The target is a TrmB N-terminal domain-containing transcription regulator from Thermoprotei.

Target sequence: MKVYEVLNRCPWTIVFLIRLKDLGGEASALEVAKETGVKSSIVKRAMWWLRKYGFVEEVPNVEPKRFKLKTEAYRFIEKLVMNMWVKGNTIVILWGKTYYAFIIRESKVIVKTVGKEVVDEARKLSVNVGNVKVRDISDGLGVPMNLASVILRVLKTMS

Starting minibinder sequence: MDFFDDDDELEMALLYFNKGMTFAEAAEYMRREKGVSPEELEEVEAFARMAAYFYAEEHGLKLFE

This is the structural model for those sequences.
Amino acid sequence: MKVYEVLNRCPWTIVFLIRLKDLGGEASALEVAKETGVKSSIVKRAMWWLRKYGFVEEVPNVEPKRFKLKTEAYRFIEKLVMNMWVKGNTIVILWGKTYYAFIIRESKVIVKTVGKEVVDEARKLSVNVGNVKVRDISDGLGVPMNLASVILRVLKTMS
Amino acid sequence: MDFFDDDDELEMALLYFNKGMTFAEAAEYMRREKGVSPEELEEVEAFARMAAYFYAEEHGLKLFE
């Protein structure tokens, strides 16, 4: 099971790993698509990578194809869920020193990352501001507006 | 793979099916095209295999052996 490869090369697939568990650990691409709101062609691609990296297997002799979590994947998912927040179409996961923000769309899952220390600094800054804005974070931390926008999304998802 | 979008996936599949490149050849071509480090070549080849697999499934083709 290749955790490093998933987190560094195709982290967007993690959403489908978690949702497969939510569906009972075995499902077709169509069932996962219905659960996530992501089109099934994207789900099929996610399953290809998750199978390659050792998290899922194909159920033999079944049509339409079904995907099943391997036993080892449950431990990884349990660790992911321990530091996970969900709000709207956004999932935030803290893994090690990195926040992963997954923004779920019908045609893709957008992944943004930001260091834990930067989010912690932004949180401290936001305590003194009742309705923190992207510019408040950008100015206060000296970061570009696009990075500040990701930070604010992480903070709002965690609140 | 963060380096490649849907258009890149299609192009990579067509390098395999229309131009007869091996997965390794298609991977090297697209790696250079997108400016990806040689250290990532194994992952680019994995993407090439994925691209060919889904193109073949969608068009009723078989991968070459």

None of these binders was made or tested, so every structure and every effect on binding is a prediction.

## Variant 1: M50E

M50, in the binder's third helix, rests against the target's R45, W48 and W49. Changing it to glutamate is predicted to weaken binding sharply, and the binder no longer has a reliable placement. Despite the nearby arginine, a charged group is probably a poor substitute for methionine against two tryptophan rings. The starting design remains the template.

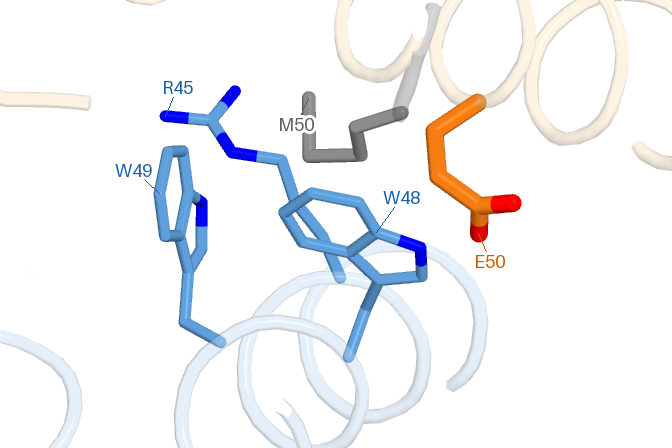
M50E beside the target's R45, W48 and W49, with the old side chain in gray, the new one in orange and target residues in blue. These views use one predicted model apiece and draw its polar contacts as dashes; the text follows the consensus of the predictions, so the two can differ.

## Variant 2: E43D

The binder's E43, also in helix 3, lies against the target's R9, forms a salt bridge with it and hydrogen-bonds to the target's Y53. With aspartate here, predicted affinity is higher, and E43D enters the template.

D43 keeps both interactions with R9 but loses the hydrogen bond. The salt bridges from binder E40 to target R9 and from binder E58 to target R45 also disappear, so the contacts do not explain the gain.

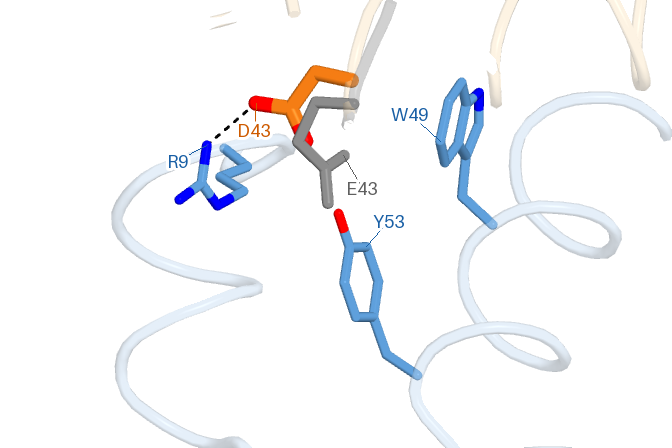
E43D with the target's R9, W49 and Y53.

## Variant 3: D6E, E9D and D43N

In the binder's first helix, D6 has no steady contact with the target, while E9 forms a salt bridge with the target's R45. D43 pairs with the target's R9. Together, the three mutations give a much lower predicted affinity and an uncertain binding mode. Shortening E9 and neutralizing D43 could each disrupt a charge pair, but this variant cannot separate their effects.

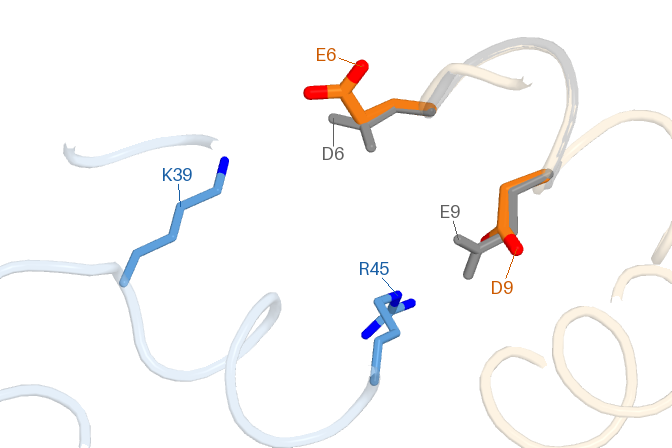
D6E and E9D near the target's K39 and R45, with the variant laid onto the template's pose.

## Variant 4: E9D

Here the binder's E9, the partner of the target's R45, is shortened on its own. Predicted affinity falls steeply, and no dependable complex emerges. Aspartate has the same charge with one less methylene, which suggests that the salt bridge needs glutamate's reach. This mutation could have been enough to account for the previous result.

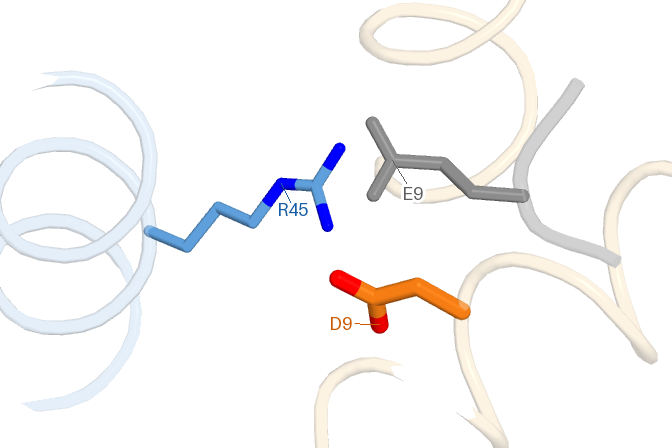
E9D with the target's R45.

## Variant 5: F54L

The binder's F54, in helix 3, lies across the target's K44, R45 and W48. Leucine in its place is predicted to weaken binding greatly, leaving the binder's position unresolved. Being hydrophobic is apparently not enough. A broad, flat ring probably covers the tryptophan and the long lysine and arginine side chains better than a smaller, branched group does.

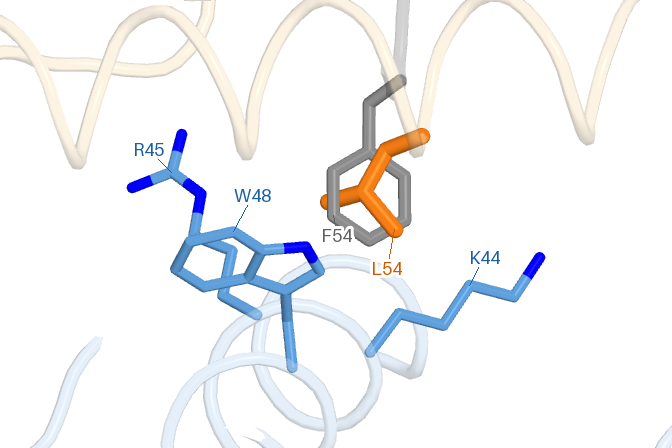
F54L with the target's K44, R45 and W48.

## Variant 6: M1Q, E11K and D43Y

The binder's M1 makes a backbone-to-backbone hydrogen bond with the target's R9, E11 in helix 1 has no lasting target contact, and D43 forms its salt bridge with R9. Predicted affinity is much higher for this combination, and all three mutations join the template.

Y43 gives up the salt bridge but lies against both R9 and W49 of the target, while the binder's E40 regains its pairing with R9. Q1 bonds through its backbone to the target's N8 as well as R9, and K11 makes no steady contact. The added aromatic surface is a plausible source of the gain, though the credit belongs to the set.

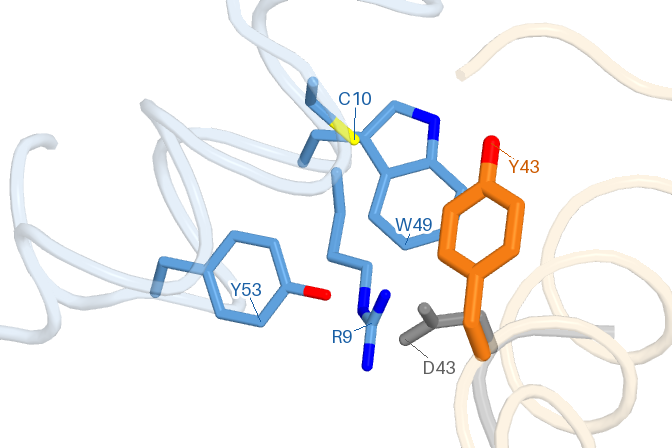
D43Y with the target's R9, C10, W49 and Y53.

## Variant 7: E9K

In the new template, the binder's E9 lies along the target's R45 in addition to forming the salt bridge. Reversing its charge is predicted to weaken binding severely, with no convincing arrangement of the two proteins. Lysine is long enough, but it likely turns an attraction to the arginine into a repulsion. The template keeps E9.

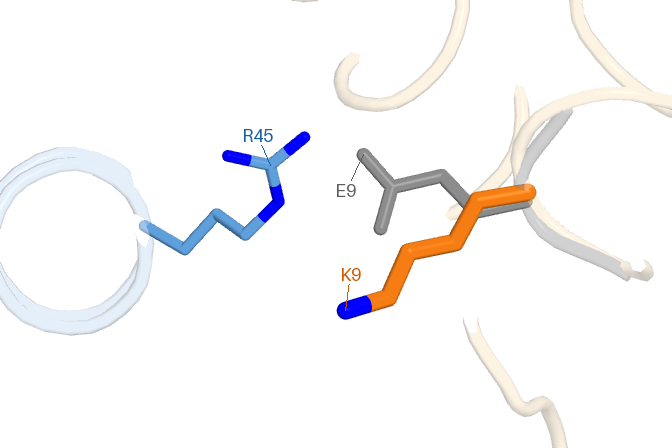
E9K near the target's R45, with the variant laid onto the template's pose.

## Variant 8: E57K

The template's E57, in helix 3, forms a salt bridge with K65 in a loop of the target. Predicted affinity is far lower with lysine here, and the binding mode becomes uncertain. The likely cause is again electrostatic, since the mutation removes a charge pair and would bring two lysines together.

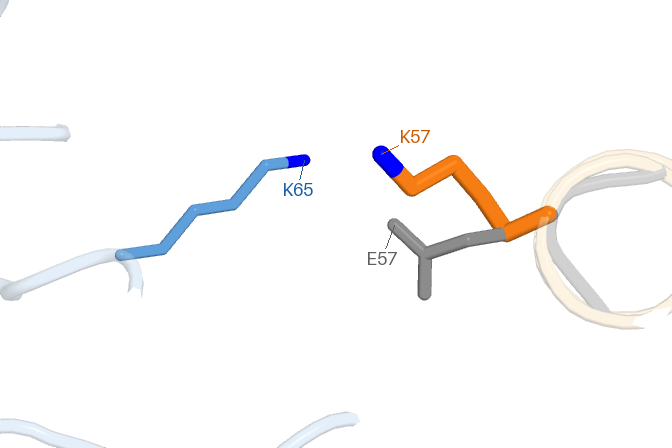
E57K near the target's K65, with the variant superimposed on the template's pose.

## Variant 9: F47T

The binder's F47, in helix 3, leans on the target's W49. A threonine at this position lowers predicted affinity by a wide margin. T47 only grazes the tryptophan, so the small, polar side chain seems unable to replace the ring's contact. It is also less suited to a helix, which may add to the cost.

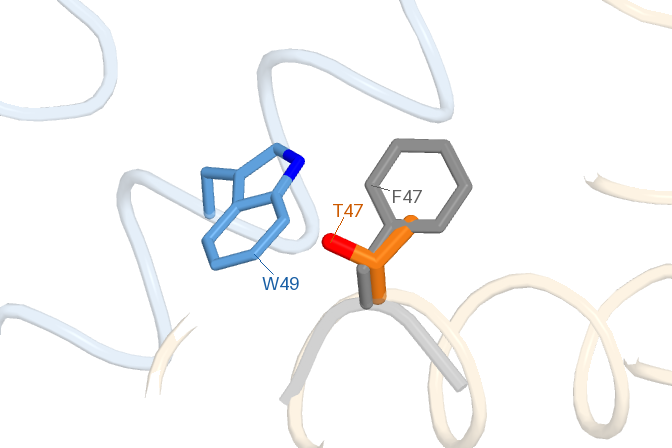
F47T with the target's W49.

## Variant 10: Q1R, M50L and F54M

The binder's Q1 bonds to the backbone of the target's N8 and R9, while M50 and F54 between them cover the target's K44, R45, W48 and W49. Mutating all three is predicted to weaken binding substantially, and the complex cannot be placed with confidence. Positions 50 and 54 both stay hydrophobic, so side-chain shape may matter, but no single mutation can be blamed.

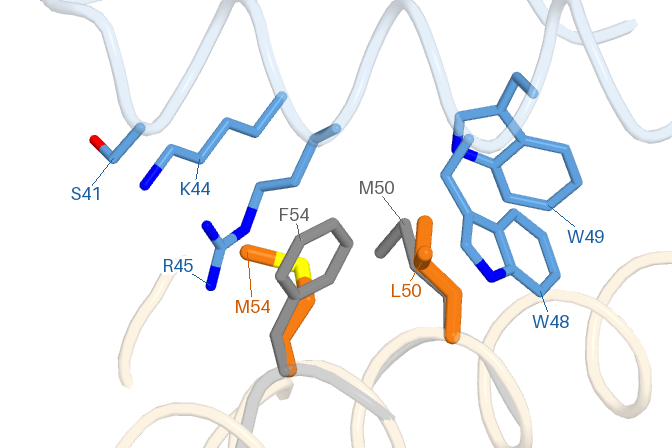
M50L and F54M near the target's S41, K44, R45, W48 and W49, with the variant laid onto the template's pose.

## Variant 11: F54Q

This variant puts glutamine where the binder's F54 meets the target's K44, R45 and W48. The result is a much lower predicted affinity, without a trustworthy pose. Glutamine can form hydrogen bonds, but like leucine it lacks a ring, and both results point to a need for a broad aromatic face.

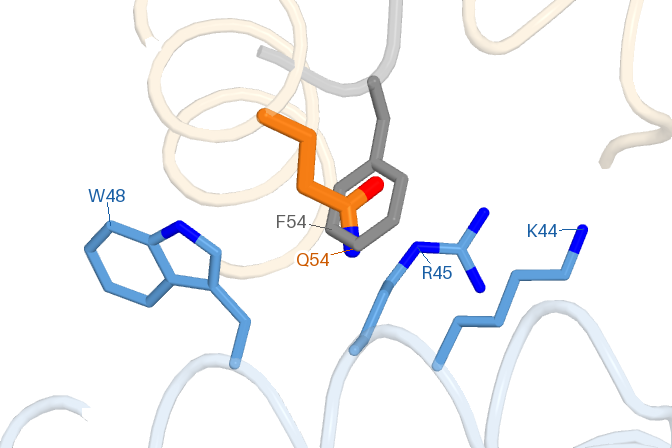
F54Q with the target's K44, R45 and W48.

## Variant 12: Y43E

The binder's Y43 touches the target's R9 and W49, and this mutation restores the glutamate of the starting design. Predicted affinity drops markedly. E43 still lies against R9, but it forms no salt bridge there and loses W49. Since only this position changes, the tyrosine clearly matters in the current template, probably because its ring spans both the arginine and the tryptophan.

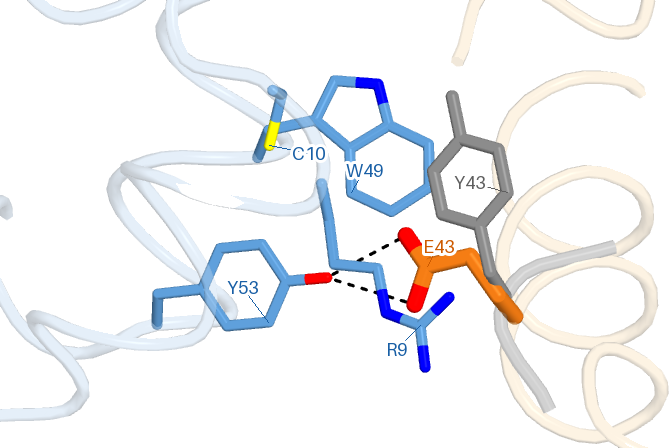
Y43E with the target's R9, C10, W49 and Y53.

## Variant 13: E9Q, M50F and E57W

The binder's E9 and E57 pair with the target's R45 and K65, respectively, and M50 sits against the target's R45, W48 and W49. These mutations together are predicted to weaken binding heavily, and no clear pose remains. Both acidic partners are removed as a rigid ring replaces the flexible methionine, so the result says little about M50F alone.

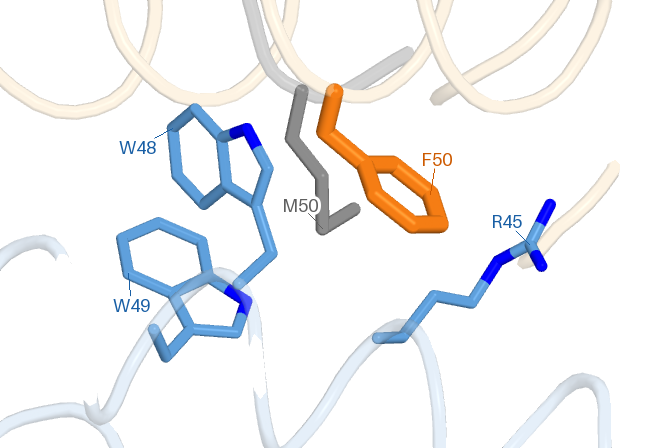
M50F near the target's R45, W48 and W49, with the variant overlaid on the template's pose.

## Variant 14: M50N

The binder's M50 now changes alone, giving the target's R45, W48 and W49 an asparagine to face. Predicted affinity is far lower, and the binder's placement is unreliable. Asparagine is neutral, so the earlier loss with glutamate need not have come from charge alone. Both are polar and probably lack the nonpolar surface this spot favors.

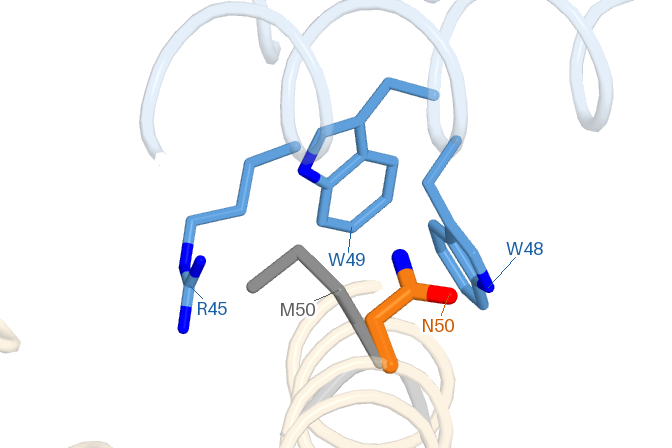
M50N near the target's R45, W48 and W49, with the variant laid onto the template's pose.

## Variant 15: E9M, A46I and E57S

The binder's A46, in helix 3, touches the target's W49 and K52, and it changes here along with E9 and E57, the partners of the target's R45 and K65. A large fall in predicted affinity follows, with no settled binding mode. Losing both salt bridges could explain it, which leaves the effect of isoleucine at 46 unknown.

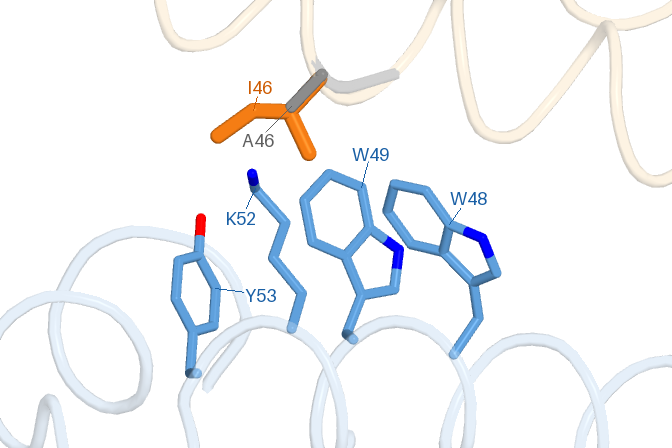
A46I near the target's W48, W49, K52 and Y53, with the variant superimposed on the template's pose.

## Variant 16: E9Q, R49I and E57S

The binder's R49, in helix 3, rests on the target's W48, while E9 and E57 hold the target's R45 and K65. Replacing the three is predicted to weaken binding greatly and leaves the complex poorly defined. Once more the two acids are neutralized together, so any separate cost of R49I is hidden.

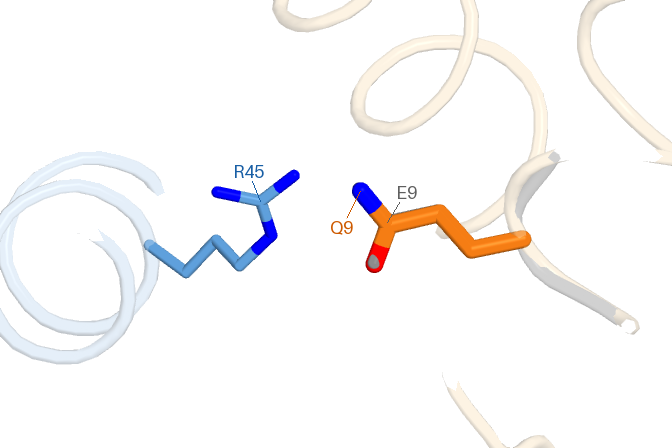
E9Q near the target's R45, with the variant laid onto the template's pose.

## Variant 17: E9D

E9D returns, this time in the template carrying Q1, K11 and Y43, where the binder's E9 lies along the target's R45 and pairs with it. Predicted affinity is again much lower. D9 makes only faint contact with the arginine, which supports the idea that this position needs length as well as negative charge.

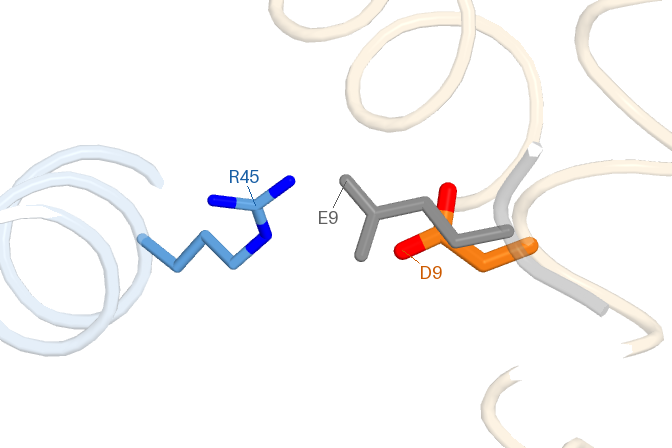
E9D with the target's R45.

## Variant 18: A46E

The binder's A46 offers just a methyl group to the target's W49 and K52. Glutamate here is predicted to strengthen binding, and the mutation is kept.

E46 lies against the target's W48, W49 and K52, hydrogen-bonds to W48 and forms a salt bridge with K52, although the binder's Q1 loses its backbone bond to the target's R9. Unlike position 50, this site offers a carboxylate both a lysine and a hydrogen bond, while the rest of the side chain can still rest on the tryptophans. That probably explains the gain.

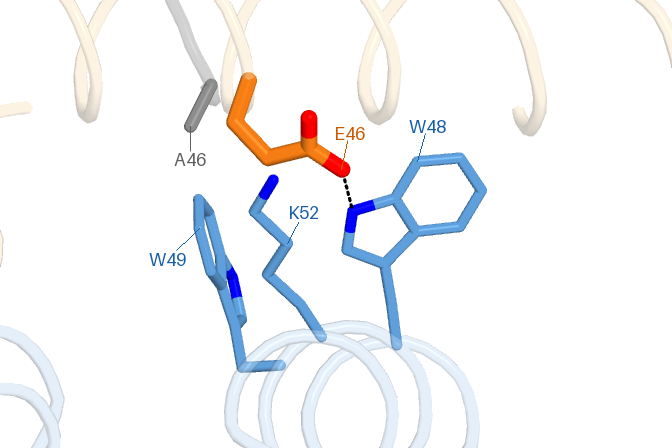
A46E with the target's W48, W49 and K52.

## What this target wants from a binder

The best design carries M1Q, E11K, E43Y and A46E relative to the start. Its predicted affinity is far higher, and its interface is modelled with confidence.

Final sequence: QDFFDDDDELKMALLYFNKGMTFAEAAEYMRREKGVSPEELEYVEEFARMAAYFYAEEHGLKLFE

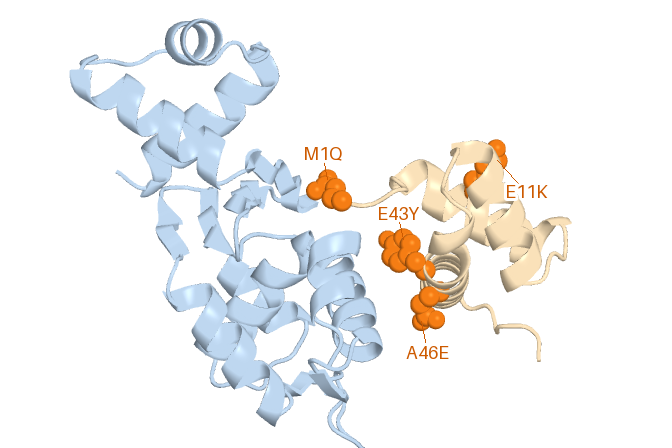
The final complex, with the target in pale blue, the binder in pale orange and the side chains that differ from the start as orange spheres.

The predictions favor a binder whose third helix covers the target's W48 and W49 with large hydrophobic or aromatic side chains. That means tyrosine at 43 spanning the target's R9 and W49, phenylalanine at 47 on W49, methionine at 50 against R45 and both tryptophans, and phenylalanine at 54 across K44, R45 and W48. The binder's Y53 also touches the target's W48 and hydrogen-bonds to K65, though it was never varied.

Around this core, the predictions favor glutamates that can reach the target's positive charges: binder E9 for R45 and binder E46 for K52. The binder's E40, also never varied, pairs with the target's R9. Binder E57 is worth keeping too, since reversing its charge is costly in a template where it pairs with the target's K65.

The changes to avoid, by these predictions, are polar residues at binder positions 47, 50 and 54, the loss of the ring at 43 or 54, a shorter acid at 9, and lysine at 9 or 57.